Case Study: A Helical Minibinder for the Flagellar Chaperone FliS

The target is the flagellar secretion chaperone FliS from Gammaproteobacteria.

Target sequence: MSTSVIVNTHTETTTHHNPETITPYQVITLLLDGALERIDQAINHLSDGDIDEAAILVQKAVGIVGGLRESLNLSEGGEIADNLDALYEYIMSRLESISDDEPLIILAEVKNLLQEVYNGWDGISTSIK

Starting binder: SMSFSLEEIKSKLREIRRLLREGKIEEAIKVYRKYDDGNGLFIAALANYIDDVDPEVQLKFLKQLLSEGGLSEKDKKRIREFIKILEEEIKRR

This is the structural model for those sequences.
């Protein structure tokens, strides 16, 4: 299964023999790692009572997951792309409604979900090469 | 077409970050446009990498990038979302 089918690649109409083309699968693992880091930092700030700093970090994690979601090739990526879209939407919704509910529980849930995506994505990209 | 390695992608993101730390917004935009992928991924990765840059500098960079045009709809959507996040961050501080 090709990761290039699951996510949009750089525009095919501007194909060049130029090494400047960025492939999506390396950037995706970078984004997943960045989102996980913000979630961990938010958890740490909540433990220290830094509620405002945690809120900023959660918002930044939502932005990163939004980028991951926008990268999906829903027209040709099949069930895997559809499932990832639903999962990213769920994650964003949980984070956006984190306010006064159980924030550490929500962050732990989101961390687990993103870690599972990271592990699956990392295994696919290394195997496909 | 050949693909960039993860380290090459990181190197490009670090170059933009360095320019922004130095306040060189126009130069940072030139580098961004050279490596922009048009699907929202590179801008999202960049936002992650420049997180420790002065939020006011980040905001000026993103707003100027939008105003100059030539961006895909996916990139514009991402940039608008990051601008909103930065404006909220500045208010909270």
């Amino acid at each position: 299964m090709s990761t290039s089918v699951i996510v949009n690649t750089h525009t095919e109409t501007t194909t060049h023999h130029n090494p400047e083309t960025i492939t999506p699968y390396q950037v995706i693992t970078l984004l997943l790692d960045g989102a996980l880091e913000r979630i961990d930092q938010a958890i740490n700030h909540l433990s220290d009572g830094d509620i405002d700093e945690a809120a900023i970090l959660v918002q930044k994690a939502v932005g990163i997951v939004g980028g991951l979601r926008e990268s999906l090739n829903l027209s040709e990526g099949g069930e895997i792309a559809d499932n990832l879209d639903a999962l990213y939407e769920y994650i964003m919704s949980r984070l956006e409604s984190i306010s006064d509910d159980e924030p550490l529980i929500i962050l732990a849930e989101v961390k687990n979900l993103l870690q599972e995506v990271y592990n699956g994505w990392d295994g696919i990209s290394t195997s496909i090469k | 077409s050949m693909s960039f390695s993860l380290e090459e992608i990181k190197s490009k993101l670090r170059e933009i970050r360095r320019l922004l730390r130095e306040g060189k917004i126009e130069e940072a935009i030139k580098v961004y446009r050279k490596y922009d992928d048009g699907n929202g991924l590179f801008i999202a990765a960049l936002a992650n990498y420049i997180d420790d840059v002065d939020p006011e500098v980040q905001l000026k960079f993103l707003k100027q990038l939008l105003s100059e045009g030539g961006l895909s709809e996916k990139d514009k959507k991402r940039i608008r979302e990051f601008i909103k996040i930065l404006e909220e961050e500045i208010k909270r501080r």

Every structure and every binding effect described here is computed; none has been measured.

The first variant combines two substitutions, tyrosine 35 to glutamine and glutamate 89 to glutamine. In the starting binder, which is the first working design, Tyr35 on helix 2 rests against Glu20 of FliS. Glu89 on helix 5 packs on the target's Ile56 and forms a salt bridge with its Lys60. The paired substitution is predicted to reduce affinity for the target greatly, so neither change is kept. Gln35 only grazes target Ile22, Gln89 has a hydrogen bond to Lys60 in place of the salt bridge, and the whole pose shifts. Losing an aromatic ring and a negative charge together plausibly explains the drop, though the pair cannot be separated.

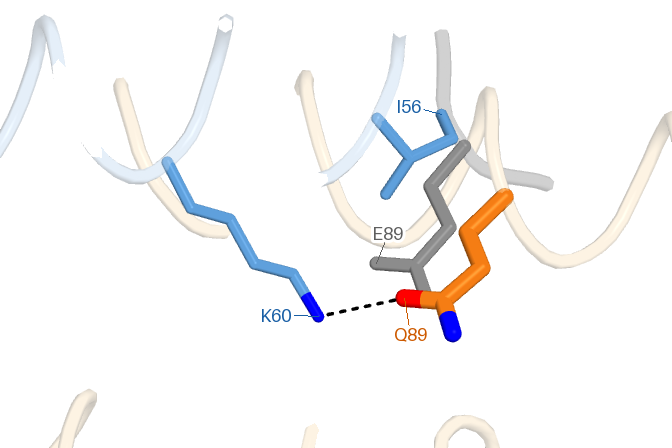
Glutamate 89 to glutamine near FliS Ile56 and Lys60, with the old side chain in gray, the new one in orange and the target's residues in blue. Dashes in these pictures mark polar contacts in a single prediction; the text goes by what most predictions agree on, which may be fewer bonds.

The next variant changes aspartate 36 to tyrosine, in the loop after helix 2, where the aspartate has no lasting contact with FliS. Under this variant, interaction with the target is predicted to be disfavoured, and the working design stands. Tyr36 finds no partner on the target either. Elsewhere, binder Lys77 no longer packs on target Glu70, while Arg78 gains a salt bridge to it. The contacts do not clearly explain the result.

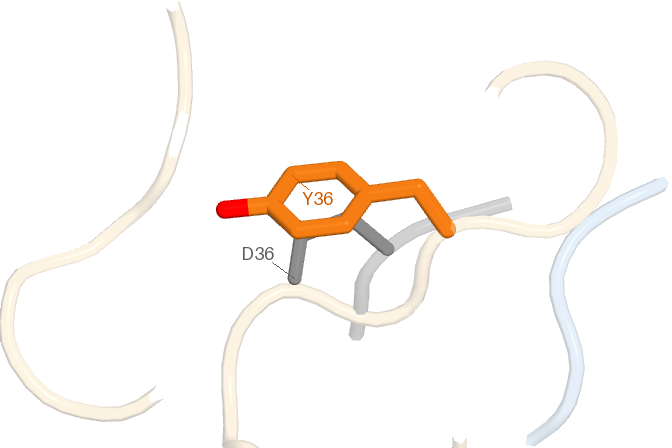
Aspartate 36 to tyrosine, with no target residue close enough to be drawn.

Two substitutions follow together: isoleucine 9 to valine on helix 1 and isoleucine 85 to tyrosine on helix 5. Ile9 packs on target Ile22 and Val27, and Ile85 on target Gln59 and Lys60. In the modelled complex, this variant binds far less favorably than the working design, which is retained. The model gives no reliable placement for either new side chain, so their contacts cannot be read. A smaller residue at 9 and a bulkier, more polar one at 85 may both fit poorly, but the pair leaves this open.

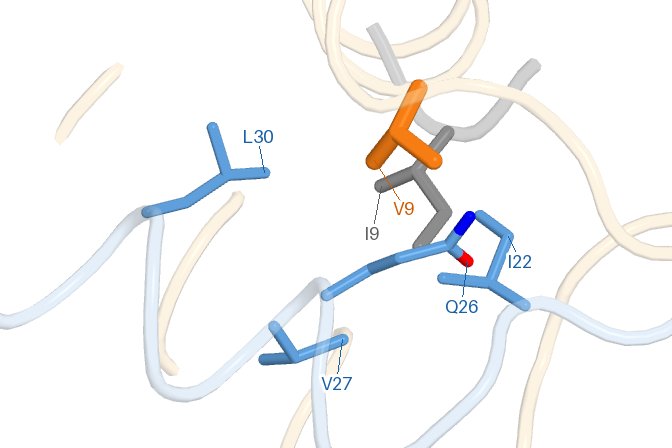
Isoleucine 9 to valine near FliS Ile22, Gln26, Val27 and Leu30.

Serine 1 to asparagine alters the very start of the binder, where the serine only brushes target Thr21. The substitution is predicted to leave an equally good binder, and it is not carried forward. Asn1 makes no stable contact with the target. One small polar residue replaces another at the edge of the interface, which probably explains why so little changes.

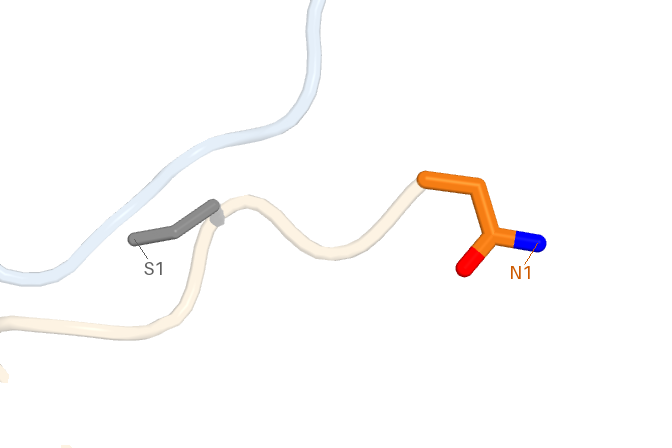
Serine 1 to asparagine, with the old binder laid onto the new pose and no target residue close enough to be drawn.

The following variant pairs leucine 6 to valine with lysine 34 to tyrosine. Leu6, on helix 1, packs on target Gln26 and Leu30; Lys34, on helix 2, lies just within reach of target Glu20. For this pair, the predicted direction of binding is downward, and the working design is unchanged. Val6 still packs on the same two residues, while Tyr34 touches nothing steadily. Tyrosine lacks the positive charge that could attract Glu20, a possible but unproven cause.

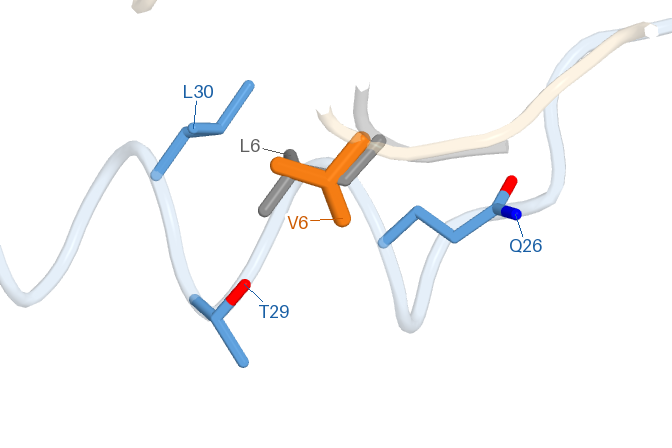
Leucine 6 to valine near FliS Gln26, Thr29 and Leu30.

Asparagine 48 to alanine is now tried with arginine 78 to tyrosine. Asn48, on helix 3, hydrogen-bonds to target Arg38 through both its backbone and its side chain, and packs on Ile64. Arg78, on helix 5, hydrogen-bonds to the backbone of target Gly63 and packs on Gly66 and Gly67. Together the substitutions are predicted to reduce affinity for the target, and both are dropped. Tyr78 keeps a hydrogen bond to the Gly63 backbone and packs on Gly63 and Gly67. Ala48 keeps only the backbone hydrogen bond and the packing, since its side chain cannot hydrogen-bond; that loss may contribute.

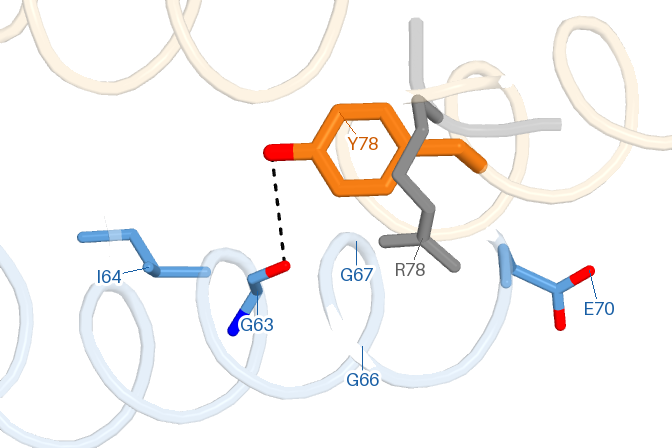
Arginine 78 to tyrosine near FliS Gly63, Ile64, Gly66, Gly67 and Glu70.

Aspartate 37 to glutamate and phenylalanine 42 to histidine come next. Asp37 sits in a loop without steady contact; Phe42, on helix 3, packs on target Ile22. Under this double variant, interaction with FliS is predicted to be disfavoured, so the working design remains. The pose shifts, Glu37 and His42 make only glancing contacts around Ile22 and Val27, and Phe4 loses its packing on target Glu20 and Thr21. Histidine is more polar than phenylalanine and probably suits greasy Ile22 less well.

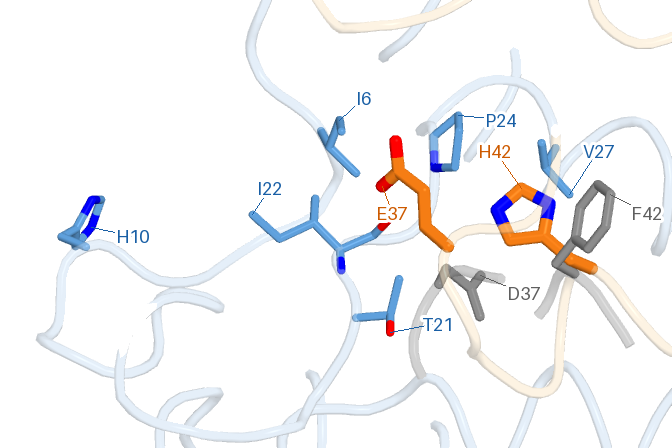
Phenylalanine 42 to histidine and aspartate 37 to glutamate, with FliS Ile6, His10, Thr21, Ile22, Pro24 and Val27.

Phenylalanine 4 to arginine is paired with asparagine 48 to serine. Phe4, in the loop before helix 1, packs on target Pro19, Glu20, Thr21 and Ile22 and shares a backbone-to-backbone hydrogen bond with Thr21. Asn48 has the Arg38 and Ile64 contacts already described. In the modelled complex, this variant binds about as favorably as the working design, and neither change is adopted. Arg4 loses all steady contact, while Ser48 keeps both hydrogen bonds to Arg38 but not the packing on Ile64. Serine's hydroxyl evidently can stand in for the asparagine side chain; why losing the Phe4 contacts costs so little is not explained.

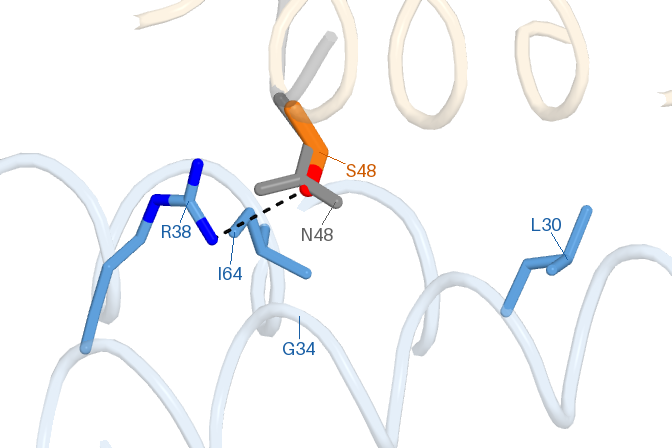
Asparagine 48 to serine near FliS Leu30, Gly34, Arg38 and Ile64.

Tyrosine 35 to arginine returns to helix 2, this time as a single substitution. The tyrosine packs on target Glu20. The change is predicted to leave a much weaker binder, and tyrosine is retained. Arg35 holds no steady contact, even though its positive charge could in principle attract Glu20. Phe4 also loses Thr21, and Lys77 loses Glu70. The likely reason is the loss of the aromatic ring, as charge alone does not make up for it.

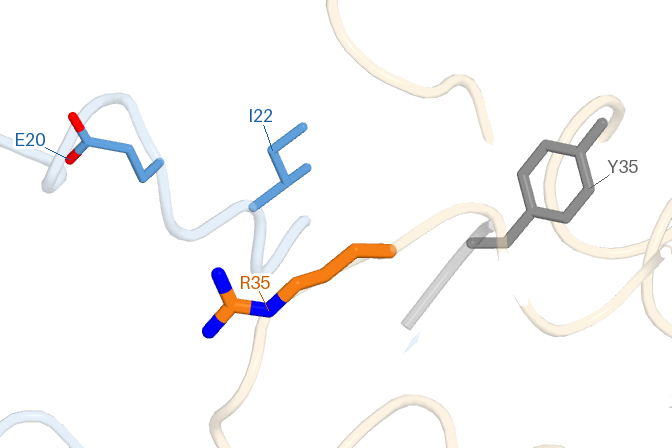
Tyrosine 35 to arginine near FliS Glu20 and Ile22.

Aspartate 37 to asparagine is combined with aspartate 51 to alanine. Asp37 has no steady contact, whereas Asp51, in the loop after helix 3, packs on target Arg38 and Lys60 and forms salt bridges with both. The predicted direction of binding is sharply downward, and the working design is kept. Asn37 actually gains packing on target Thr21 and a hydrogen bond to the Ile22 backbone, but Ala51 merely skims Arg38 and Lys60, and the pose shifts. Removing a negative charge that faces two positive ones is the probable main cost, though the two changes are not separated.

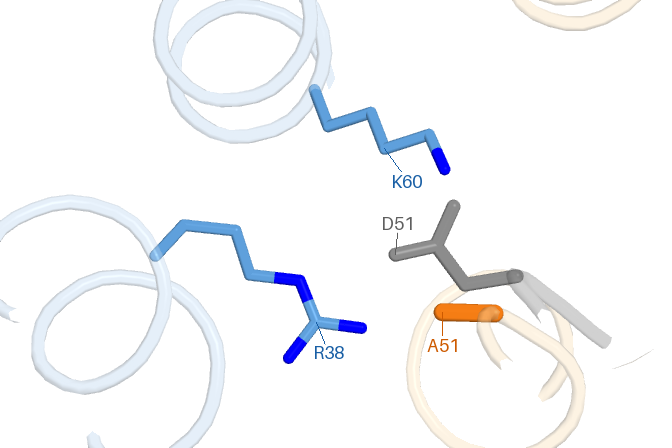
Aspartate 51 to alanine near FliS Arg38 and Lys60.

Asparagine 48 to proline is tried with lysine 76 to alanine. Asn48 still makes its paired hydrogen bonds to Arg38 and packs on Ile64; Lys76, on helix 5, touches nothing steadily. The combination is predicted to reduce affinity for the target, and it is set aside. Pro48 keeps the backbone hydrogen bond and the packing, and Ala76 remains without contact. Proline's side chain cannot hydrogen-bond to Arg38, which may account for the loss.

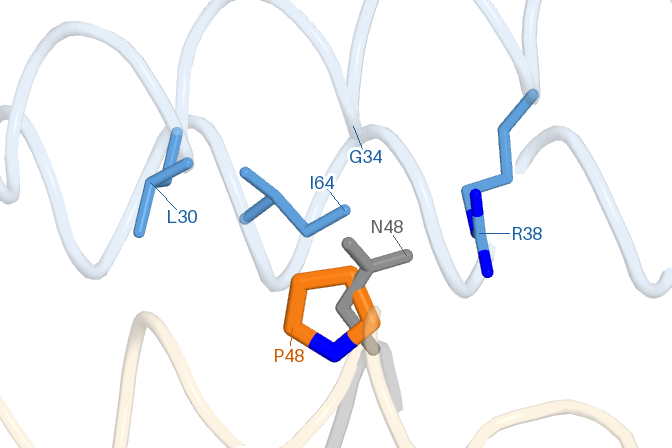
Asparagine 48 to proline near FliS Leu30, Gly34, Arg38 and Ile64.

Tyrosine 49 to isoleucine is a single substitution on helix 3, where the tyrosine packs on target Leu30. Under this variant, interaction with the target is predicted to be disfavoured, and Tyr49 stays. Ile49 does not reach the target steadily, and binder Leu6 also loses its hold on Leu30. Isoleucine is shorter and lacks the ring, which probably leaves Leu30 less well covered.

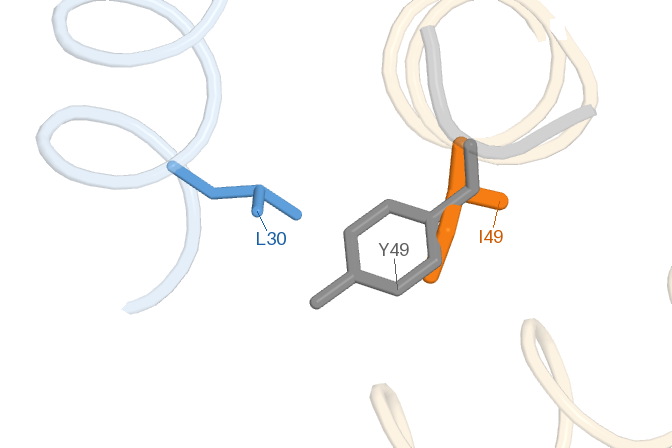
Tyrosine 49 to isoleucine near FliS Leu30.

Phenylalanine 4 to tyrosine is joined with alanine 44 to leucine. Phe4 makes the loop contacts listed earlier, and Ala44, on helix 3, packs on target Leu31. In the modelled complex, this variant binds more favorably than the working design, so both substitutions are carried forward. Tyr4 packs on target Glu20, Thr21 and Ile22 and hydrogen-bonds to the Glu20 backbone. Leu44 covers Leu31 and Gly67. Added polarity at 4 and added greasy bulk at 44 both look suitable, but their shares cannot be divided.

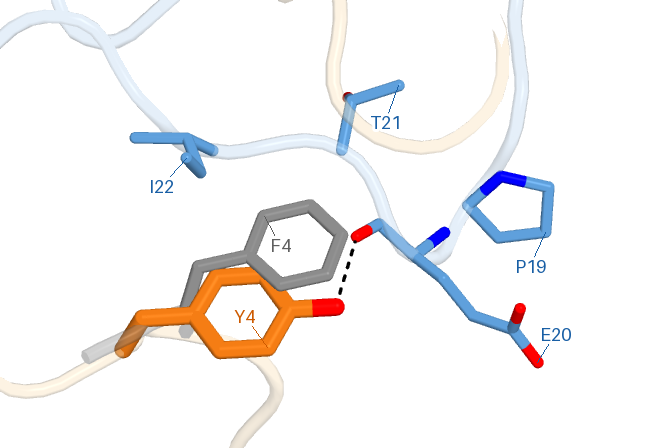
Phenylalanine 4 to tyrosine near FliS Pro19, Glu20, Thr21 and Ile22.

Phenylalanine 82 to tyrosine is next, on helix 5. In the new working design, Phe82 has no steady contact with FliS. The substitution is predicted to leave a stronger binder, and Tyr82 joins Tyr4 and Leu44. Tyr82 packs on target Lys60, and nearby Glu88 now packs on Ile56, although Tyr35 gives up its packing on Ile22. Tyrosine's hydroxyl probably sits more comfortably than a bare ring beside a charged lysine.

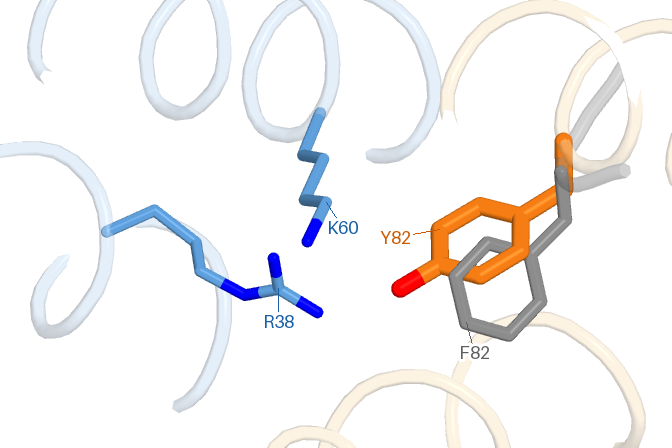
Phenylalanine 82 to tyrosine near FliS Arg38 and Lys60.

Leucine 41 to tryptophan tests a central position on helix 3, where the leucine packs on target Val27, Leu31, Gly67 and Ser71. The predicted direction of binding is downward, and Leu41 is kept. Trp41 lies instead against Thr23, Pro24, Glu70 and Ser71, and binder Ile9 loses its packing on Leu30. The larger ring system is probably too big for the space leucine fills.

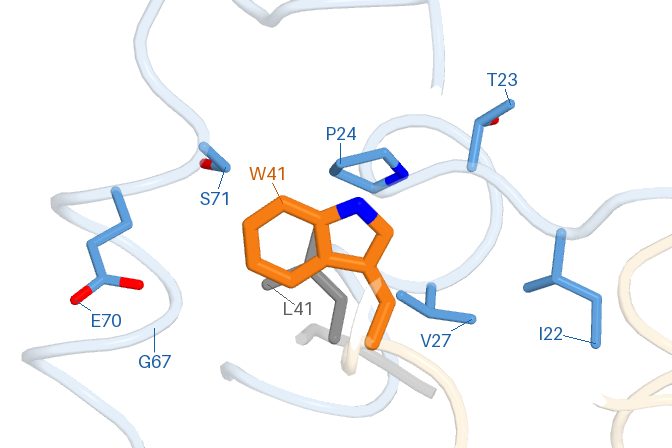
Leucine 41 to tryptophan near FliS Ile22, Thr23, Pro24, Val27, Gly67, Glu70 and Ser71.

Arginine 33 to lysine, on helix 2, accompanies isoleucine 43 to phenylalanine, on helix 3. Neither original residue has steady contact with FliS. The pair is predicted to enhance affinity for the target, and both changes are carried forward. Lys33 and Phe43 still do not touch it steadily. Elsewhere, Lys34 forms a salt bridge with target Glu20, while Met2 and Tyr35 gain backbone-to-backbone hydrogen bonds with Pro19 and Ile22. The benefit seems indirect, and the contacts do not show which substitution brings it.

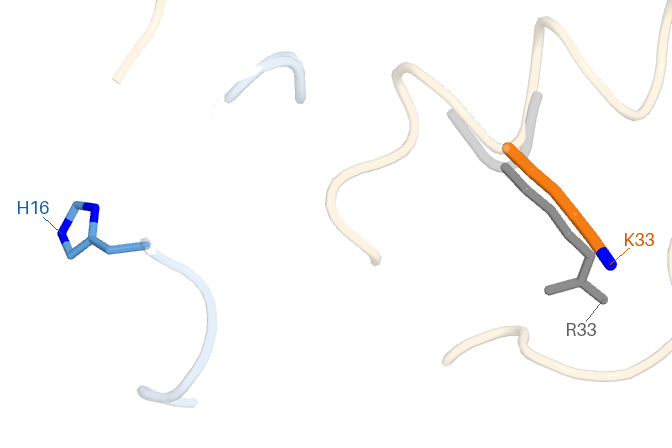
Arginine 33 to lysine near FliS His16.

Tyrosine 49 to asparagine and aspartate 51 to asparagine are tested together. Tyr49 now meets target Leu30 only lightly, while Asp51 packs on Arg38 and has salt bridges to Arg38 and Lys60. Under this variant, interaction with the target is predicted to be disfavoured, and both original residues stay. Asn49 has no steady contact; Asn51 still packs on Arg38 but has only a hydrogen bond to Lys60. Loss of the negative charge at 51 is a likely contributor.

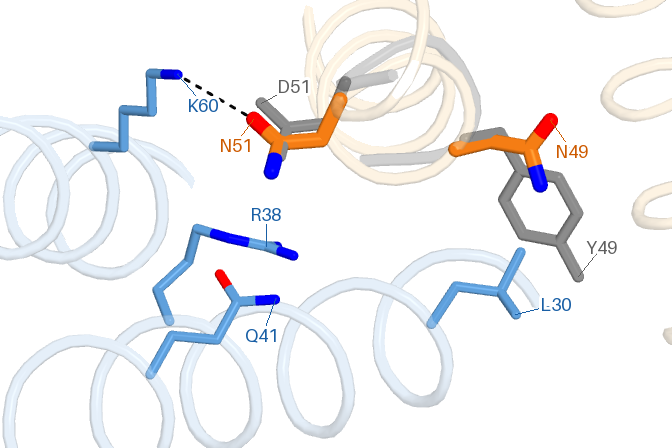
Aspartate 51 to asparagine and tyrosine 49 to asparagine near FliS Leu30, Arg38, Gln41 and Lys60.

Lysine 10 to asparagine, on helix 1, is paired with arginine 92 to lysine, near the end of helix 5. Lys10 packs on target Leu30, and Arg92 on target Asp52. In the modelled complex, this variant binds less favorably than the working design, which is unchanged. Lys92 still packs on Asp52, but Asn10 hardly meets Leu30, and the Lys34 salt bridge to Glu20 disappears. Asparagine's shorter side chain may cover Leu30 less well.

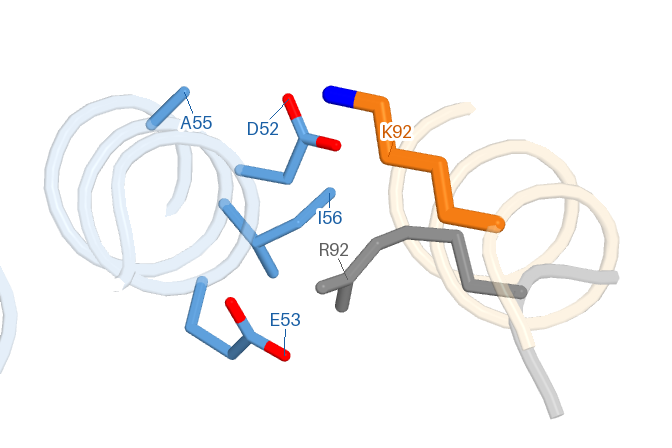
Arginine 92 to lysine near FliS Asp52, Glu53, Ala55 and Ile56.

Asparagine 48 to proline returns alone, in the improved background, where Asn48 hydrogen-bonds to target Arg38. It is predicted to leave a much weaker binder, and the asparagine stays. Pro48 hydrogen-bonds to Arg38 through its backbone and packs on Ile64, yet the pose shifts and Met2 loses its contacts with Pro19 and Glu20. Proline is rigid and fits poorly within a helix, the probable cause.

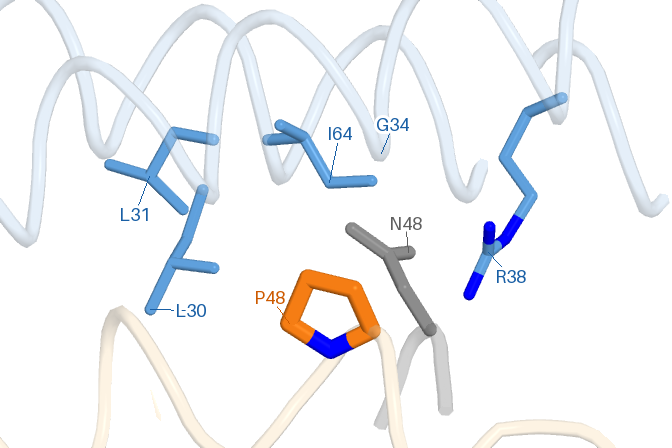
Asparagine 48 to proline near FliS Leu30, Leu31, Gly34, Arg38 and Ile64.

The overall best is therefore the working design with five substitutions: phenylalanine 4 to tyrosine, arginine 33 to lysine, isoleucine 43 to phenylalanine, alanine 44 to leucine and phenylalanine 82 to tyrosine. It is predicted to bind far better than the starting binder.

Final binder: SMSYSLEEIKSKLREIRRLLREGKIEEAIKVYKKYDDGNGLFFLALANYIDDVDPEVQLKFLKQLLSEGGLSEKDKKRIREYIKILEEEIKRR

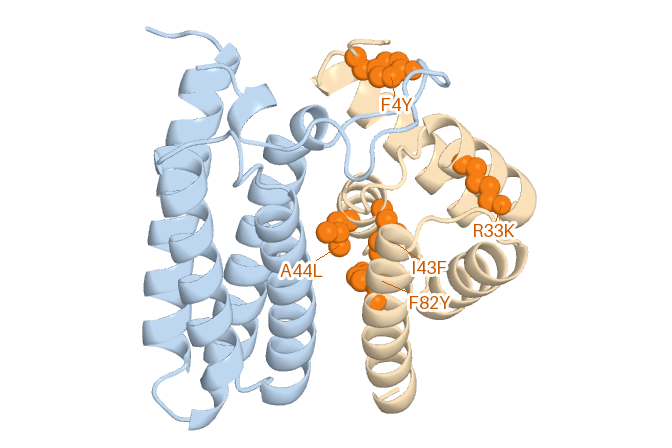
The whole final complex, with FliS in pale blue, the binder in pale orange and the side chains that differ from the start as orange spheres.

What the predictions favor on this target is a greasy center with a polar and charged rim. Around FliS Ile22, Val27, Leu30 and Leu31, they favor medium-sized aliphatic residues at binder positions 6, 9, 41 and 44. Tryptophan at 41 is too much on its own, while the evidence for trimming 6 or 9 comes only from pairs. Position 35 calls for tyrosine: arginine alone fails badly, and glutamine does so in a pair. Tyrosine is also preferred at 49, over isoleucine alone and asparagine in a pair, and at 82, beside Lys60. Tyrosine at 4 does well together with leucine at 44, though arginine at 4 was tolerated alongside serine at 48.

Facing target Arg38, position 48 needs a side chain that can hydrogen-bond. Asparagine serves, serine appears acceptable, and proline is best avoided; alanine fared poorly, but only in a pair. Facing Arg38 and Lys60, position 51 favors aspartate, since both neutral replacements accompany losses, again in pairs. Glutamate at 89 probably helps with Lys60 in the same way, and lysine at 34 can pair with Glu20. Finally, residues that never touch FliS still deserve care: tyrosine at 36 is predicted to hurt, while the changes at 33 and 43 together are predicted to help.